The starting design is a 121-residue nanobody modelled against a mostly helical surface of Gp002 from Waedenswilvirus. All structures and binding effects described here are predicted by computation, and none has been measured.

Target sequence: MLAFELTQVEIRTEFDFITLQLDLQIIQRKLTALNKQVDYCLIEHDKTGAAKVMRVIEEWQFTYEEQIVILNNLYGNI

Starting design: QVQLVESGGGLVQAGGSLRLSCTASGYTVSDLYMAWYRQAPGKERELVAAIPNDVIILYADSVKGRFTISRDNTKNTVSLQMDSLKPEDTAVYYCNARPPRTPYNPAQDFWGQGTQVTVSS

Co-folded model of the target and the binder:
């Protein structure tokens, strides 16, 4: 196998892998911000607001877990 | 919707230089994974350089050391400085923007119209 051929495949694969990893970091930052929002709601005794934000957190946690599975299926074993 | 406008293509002699620019509208380039691709006649489109963020930069081996990708967030542009140009660099060059996929979906990259780069002997 020629080095140039492997290098082209490597750069495309690396770009795709990196962008998926960066997507996960975006979700993590969103979850961090939402958890701070829950803390604020609880300090203000806003139980309805806290519950609402916690449901949004659950949706983003599910999204995060799905993307970990996708990343592992695409790049983790092959 | 993201719209990408390329500029800076043209005809240049081997050993010369060109600077391609890509200006995005509808999105901030710092929120996108930006890249340059090229396609020569009869060949598949290939990734030339990528700047997914301010820290990570990727180059195809065929251009490493000769091309430099950069981003100017104040002008909302991504540039490709092309030095020591060779006839084999002759191609249509495309700006590419990949938005974050949260949640994951098959990639829906945005493409510019392309700008022709011709390197003569």
């Amino acid at each position: 196998m020629l080095a140039f051929e492997l290098t082209q495949v490597e750069i495309r694969t690396e770009f795709d892998f990196i962008t998926l990893q960066l997507d996960l970091q975006i979700i993590q930052r969103k979850l961090t911000a939402l958890n701070k929002q829950v803390d604020y709601c609880l300090i203000e005794h806003d139980k309805t607001g806290a519950a609402k934000v916690m449901r949004v957190i659950e949706e983003w946690q599910f999204t995060y877990e799905e993307q970990i599975v996708i990343l592992n299926n695409l790049y983790g074993n092959i | 919707q993201v719209q990408l406008v390329e500029s800076g293509g043209g005809l240049v002699q081997a050993g010369g230089s060109l600077r391609l620019s890509c200006t995005a509208s509808g999105y901030t380039v710092s929120d996108l994974y930006m890249a340059w691709y090229r396609q020569a006649p009869g060949k598949e489109r290939e990734l030339v350089a990528a700047i997914p963020n301010d820290v990570i930069i990727l180059y195809a081996d065929s251009v490493k050391g000769r091309f430099t990708i950069s981003r100017d967030n104040t002008k909302n542009t991504v540039s490709l400085q092309m030095d020591s140009l060779k006839p084999e660099d002759t191609a249509v060059y495309y700006c590419n923007a990949r938005p974050p996929r949260t949640p994951y979906n098959p990639a829906q990259d945005f493409w510019g119209q392309g700008t022709q780069v011709t390197v003569s002997s």

Numbering runs sequentially along each chain, with no antibody scheme. The nanobody surrounds target F15 with Y33 and A35 from CDR1, framework L47, A50, P52 and L58 from CDR2, and R98 from CDR3. Beside this largely hydrophobic patch, Y33 hydrogen-bonds to target D23, while R98 forms a salt bridge with target D16 and a hydrogen bond with T19. Further along, CDR3 reaches target I26, I27, Q67 and I70.

## Variant 1: Y33→N, P52→T

The mutations Y33→N and P52→T give a design inferior to the start by the score. The small asparagine still touches target F15 and T19 but loses L22 and the hydrogen bonds to D23. Binder T52 trades target I18 for L22. Either change could be responsible.

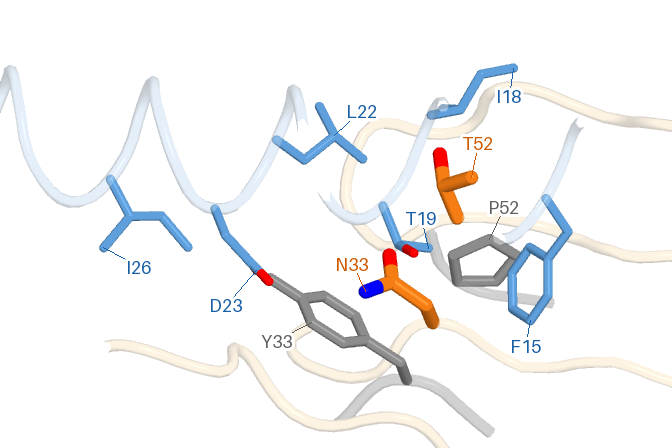
Y33→N and P52→T near target F15, I18, L22 and D23, with old side chains gray, new ones orange and target residues blue. These views use one predicted model apiece and draw its polar contacts as dashes; some don't hold up in repeat predictions, and the text doesn't count them.

## Variant 2: T28→P

With T28→P in CDR1, the score is about level, and the starting design stays. Neither side chain makes lasting contact with the target, which probably explains the tolerance.

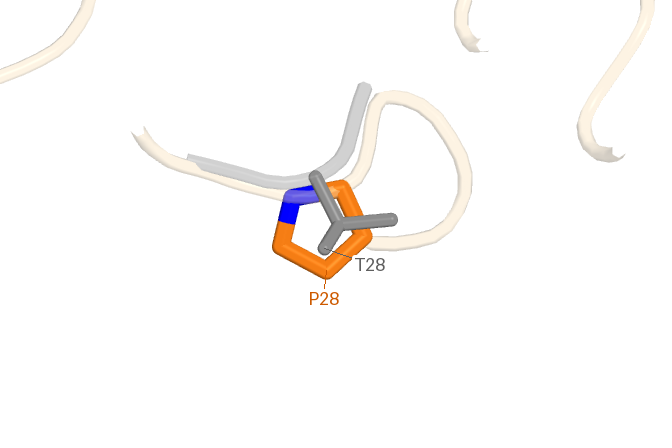
T28→P, with no target residue near enough to draw.

## Variant 3: Y33→D, P52→N, T102→S

Combining Y33→D, P52→N and T102→S is far inferior by the score. Binder D33 puts a negative charge beside target D23, where tyrosine offers hydrogen bonds, and N52 gives up target F15 and I18. The pose shifts, with S102 against target W60. Repulsion and lost hydrophobic contact are both plausible causes.

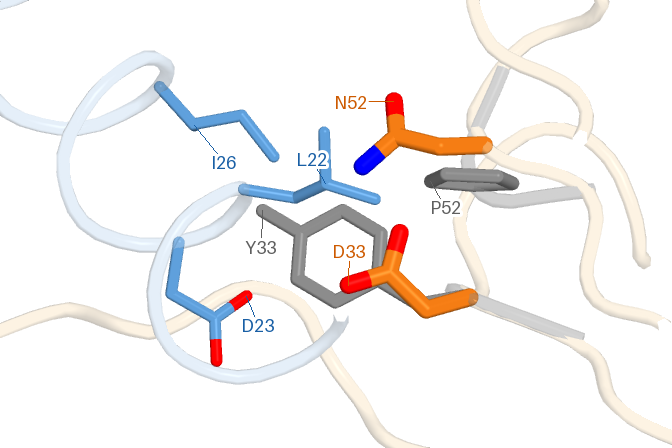
Y33→D and P52→N near target L22, D23 and I26, with the old binder overlaid on the new pose.

## Variant 4: A35→Y, Y59→I, T102→V

By the score, A35→Y, Y59→I and T102→V together are far inferior to the start. Binder Y35 touches target F15, but Y33 and R98 no longer do, suggesting that the larger ring crowds its neighbours. I59 loses a marginal contact with target I11, and V102 adds target W60. Their separate effects are unknown.

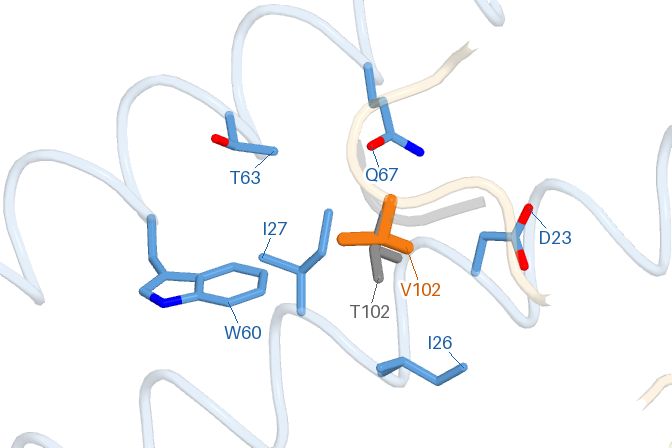
T102→V among target D23, I27 and W60.

## Variant 5: L58→S

L58→S alone is inferior by the score. This CDR2 leucine lies against target I11, E14, F15 and I18, whereas serine only grazes E14 and I18. A short polar side chain seems unable to cover this stretch of helix.

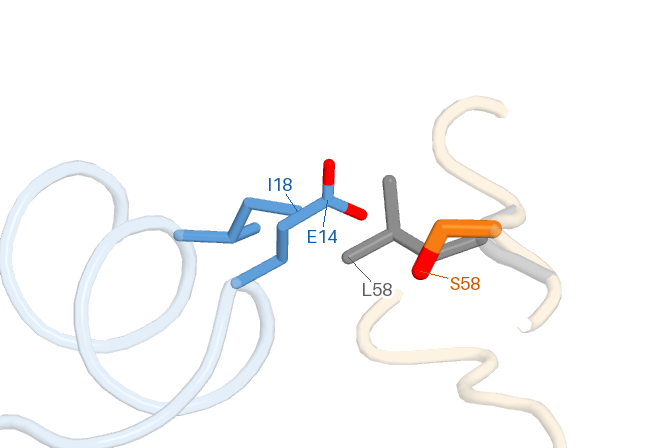
L58→S beside target E14 and I18, with the old binder overlaid on the new pose.

## Variant 6: R101→P, A107→R

The CDR3 pair R101→P and A107→R is superior by the score and becomes the best design so far. Binder R101's backbone hydrogen bonds to target D23 and Q67 give way to proline resting against D23 and I27. Position 107, previously out of contact, now forms a salt bridge with target D23 and a hydrogen bond with Q67. The new charge pair may help, but the pose also shifts and neither mutation is tested alone.

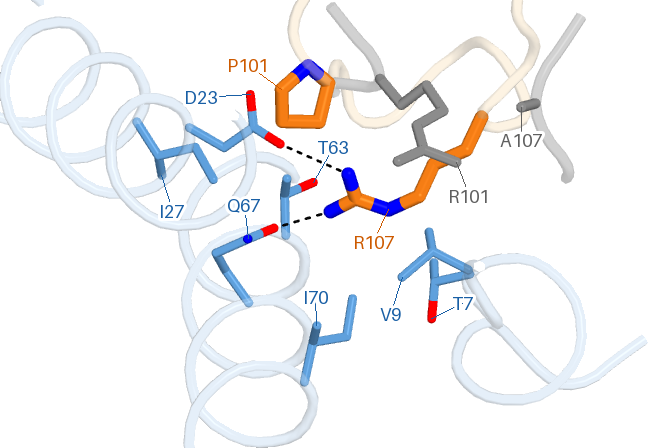
R101→P and A107→R with target D23, I27 and Q67.

## Variant 7: L58→F

Adding L58→F proves inferior to the best design so far by the score. Leucine touches target E14, F15 and I18 in this pose, and phenylalanine keeps only E14. Together with the serine result, this suggests that shape matters here as well as hydrophobicity.

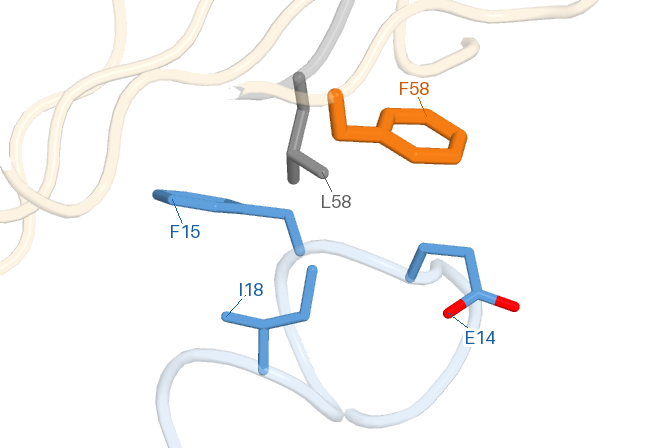
L58→F beside target E14, F15 and I18.

## Variant 8: P101→Y

P101→Y is superior by the score and is carried forward alongside R107. Tyrosine restores a backbone hydrogen bond to target D23, lies against D23 and T63, and hydrogen-bonds to E66. Binder P103 and Y104 also gain contacts with target T63 and W60, respectively. Fuller engagement of this second helical stretch may explain the gain.

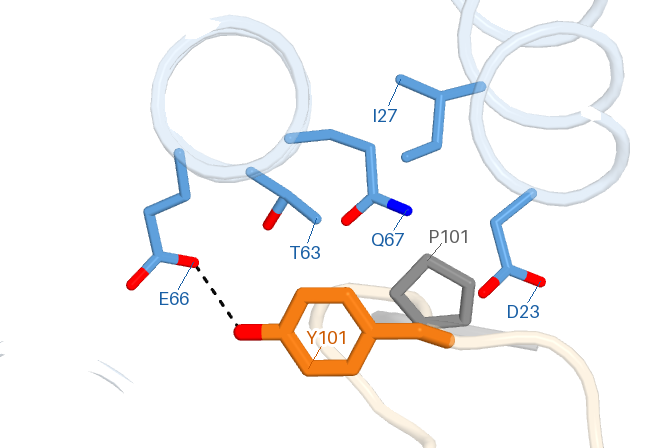
P101→Y among target D23, I27, T63 and E66.

## Variant 9: P100→K, Y104→E

The variant with P100→K and Y104→E is inferior by the score. Lysine keeps proline's contact with target I26. Binder E104 loses tyrosine's hydrogen bond to target E59 and its contact with W60, and brings a like charge near E59. That looks unfavorable, but this pair alone cannot assign the cost.

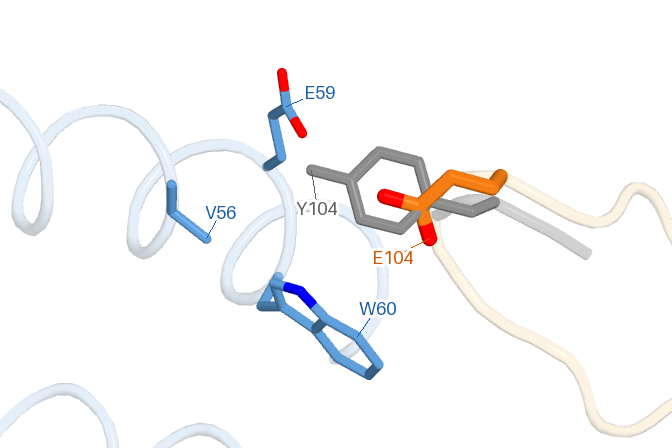
Y104→E near target V56, E59 and W60.

## Variant 10: P100→K

On its own, P100→K is far inferior by the score. Both residues touch target I26, so the local contacts do not explain the drop. Proline's rigid backbone may hold CDR3 in a useful shape. The milder loss in variant 9 hints that Y104→E helps there despite its charge.

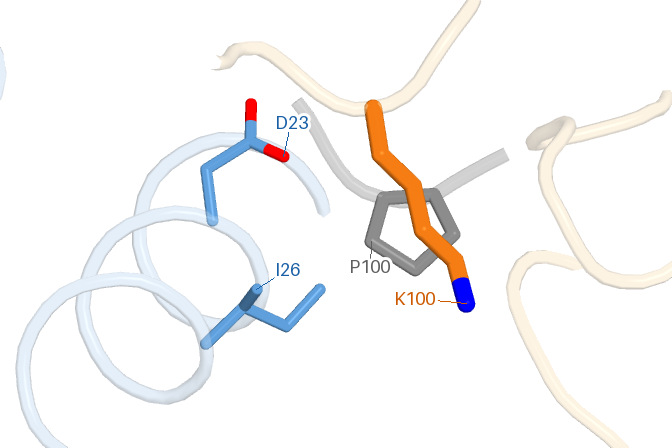
P100→K beside target D23 and I26.

## Variant 11: S30→D, N96→M, Y101→P

Together, S30→D, N96→M and Y101→P come out inferior by the score. Binder position 30 stays off the target, while M96 settles against target F15, which asparagine only brushes. P101 loses the hydrogen bonds to target D23 and E66, and neighbouring loop contacts with T63 and W60 disappear. These losses may outweigh any benefit from methionine.

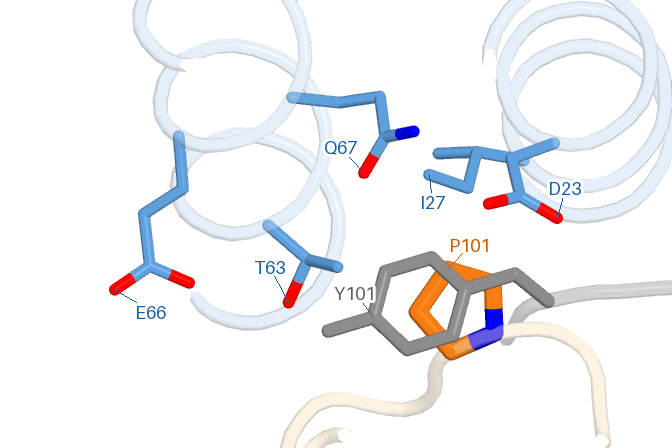
Y101→P among target D23, I27, T63 and E66.

## Variant 12: P99→I, Y101→P

P99→I with Y101→P leaves the score essentially unchanged and is not kept. Binder position 99 has no stable target contact either way. P101 again loses tyrosine's hydrogen bonds, but R107 gains a salt bridge to target D23, a hydrogen bond to T19 and contact with L20, which may compensate.

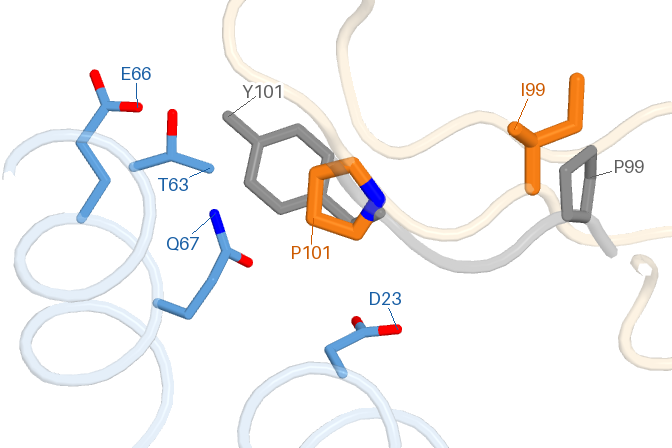
Y101→P and P99→I with target D23, T63, E66 and Q67.

## Variant 13: P100→K, P106→R

Pairing P100→K with P106→R is far inferior by the score. Binder K100 still meets target I26, and position 106 has no lasting contact before or after. The result resembles P100→K alone, so that mutation probably accounts for most of the loss.

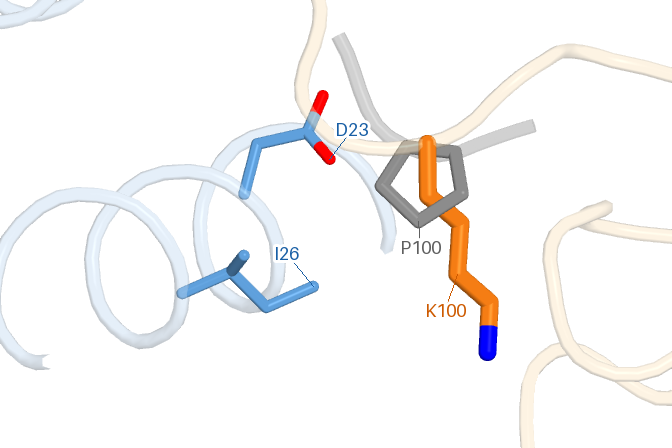
P100→K near target D23 and I26.

## Variant 14: Y33→H, Y104→A

By the score, Y33→H with Y104→A is on a par with the best design so far, which is retained. In a shifted pose, histidine keeps target F15, T19 and L22 and a hydrogen bond to D23, suggesting that another polar ring can serve here. Binder A104 still touches target W60 but loses the hydrogen bond to E59.

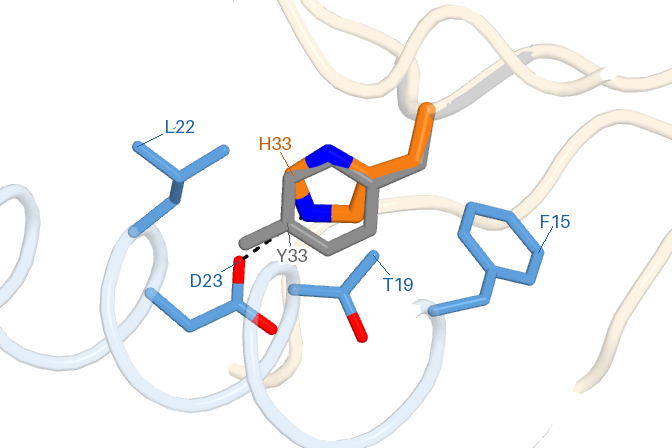
Y33→H with target F15, T19, L22 and D23, the old binder overlaid on the new pose.

## Variant 15: Y33→N, P100→I, Y101→L

Y33→N, P100→I and Y101→L make the design inferior by the score. As in variant 1, binder N33 loses target L22 and D23. I100 keeps target I26, while L101 retains the backbone bond to D23 but cannot bond to E66 as tyrosine does. Lost polar contacts and a looser loop could both contribute.

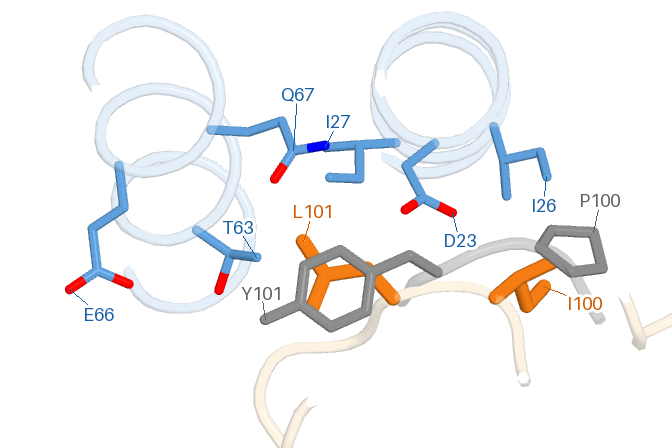
Y101→L and P100→I among target D23, I26, T63 and E66.

## Variant 16: N96→M, Y101→P, Y104→E

The combination of N96→M, Y101→P and Y104→E is superior by the score, and all three are carried forward. Binder M96 adds a hydrophobic contact with target F15, and P101 rests against D23, T63 and Q67. The pose shifts, and framework E46 and L47 engage target Q8.

Variant 11 differs only in having D30 and Y104, so the advantage comes from E104, from keeping S30, or from both. Variants 9 and 10 also point to E104, although its position near negatively charged target E59 does not explain a benefit.

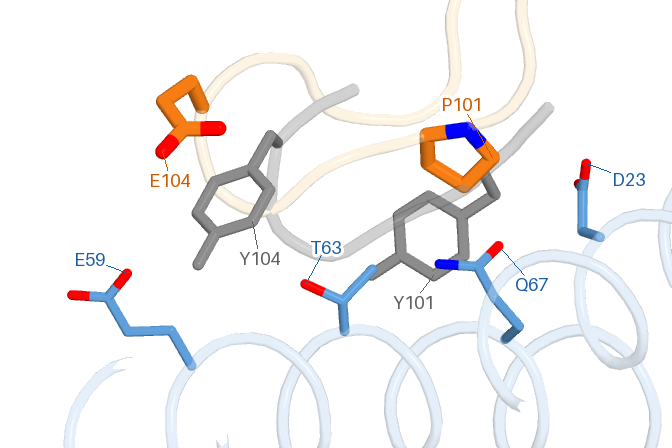
Y101→P and Y104→E with target D23, E59, T63 and Q67, the old binder overlaid on the new pose.

## Variant 17: R98→Q, P101→A, P103→S

With R98→Q, P101→A and P103→S, the design is inferior by the score. Neutral Q98 loses the salt bridge to target D16 and the hydrogen bond to T19, and only skims F15. Binder A101 makes backbone hydrogen bonds to target D23 and Q67, while S103 keeps W60 but loses E59. Removing the arginine is a likely cause, though it is not isolated.

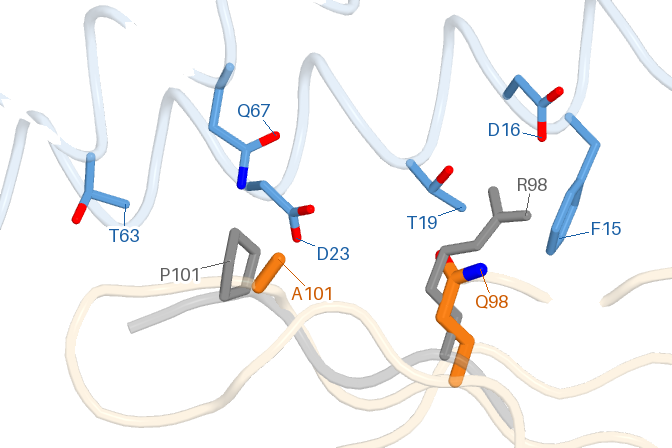
P101→A and R98→Q among target F15, D16, T19, D23 and Q67.

## The final design and what the target favors

Variant 16 is the overall best, far superior to the start by the score, and its interface is predicted with confidence. Its net mutations are N96→M, R101→P, Y104→E and A107→R.

Final design: QVQLVESGGGLVQAGGSLRLSCTASGYTVSDLYMAWYRQAPGKERELVAAIPNDVIILYADSVKGRFTISRDNTKNTVSLQMDSLKPEDTAVYYCMARPPPTPENPRQDFWGQGTQVTVSS

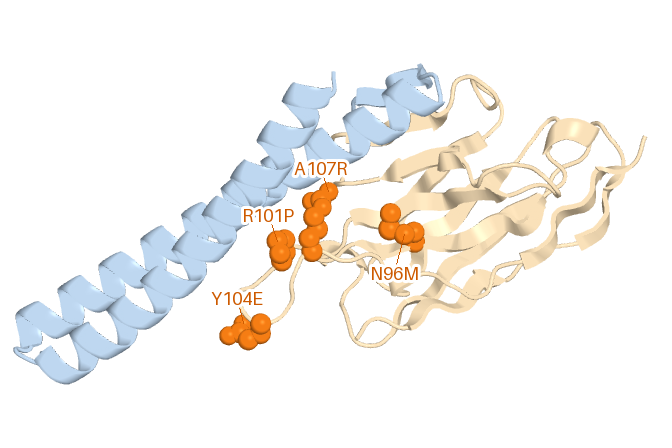
The final complex, with the target pale blue, the binder pale orange and side chains that differ from the start as orange spheres.

The predictions favor a closely fitted hydrophobic surround for target F15 and nearby I11 and I18, built from binder A35, L47, A50, P52, L58 and M96. Position 33 appears to need a ring that can also hydrogen-bond to target D23, such as tyrosine or histidine. Arginines at 98 and 107 complement the acidic target residues D16 and D23. Elsewhere in CDR3, proline is favored at 100, while 101 accepts proline or tyrosine depending on its neighbours, and 104 need not be aromatic.

The clearest things to avoid, each tested alone, are lysine at binder position 100 and serine or phenylalanine at 58. With less certainty, the combined mutations argue against asparagine or aspartate at 33, a bulky residue at 35, polar replacements at 52 and loss of the positive charge at 98.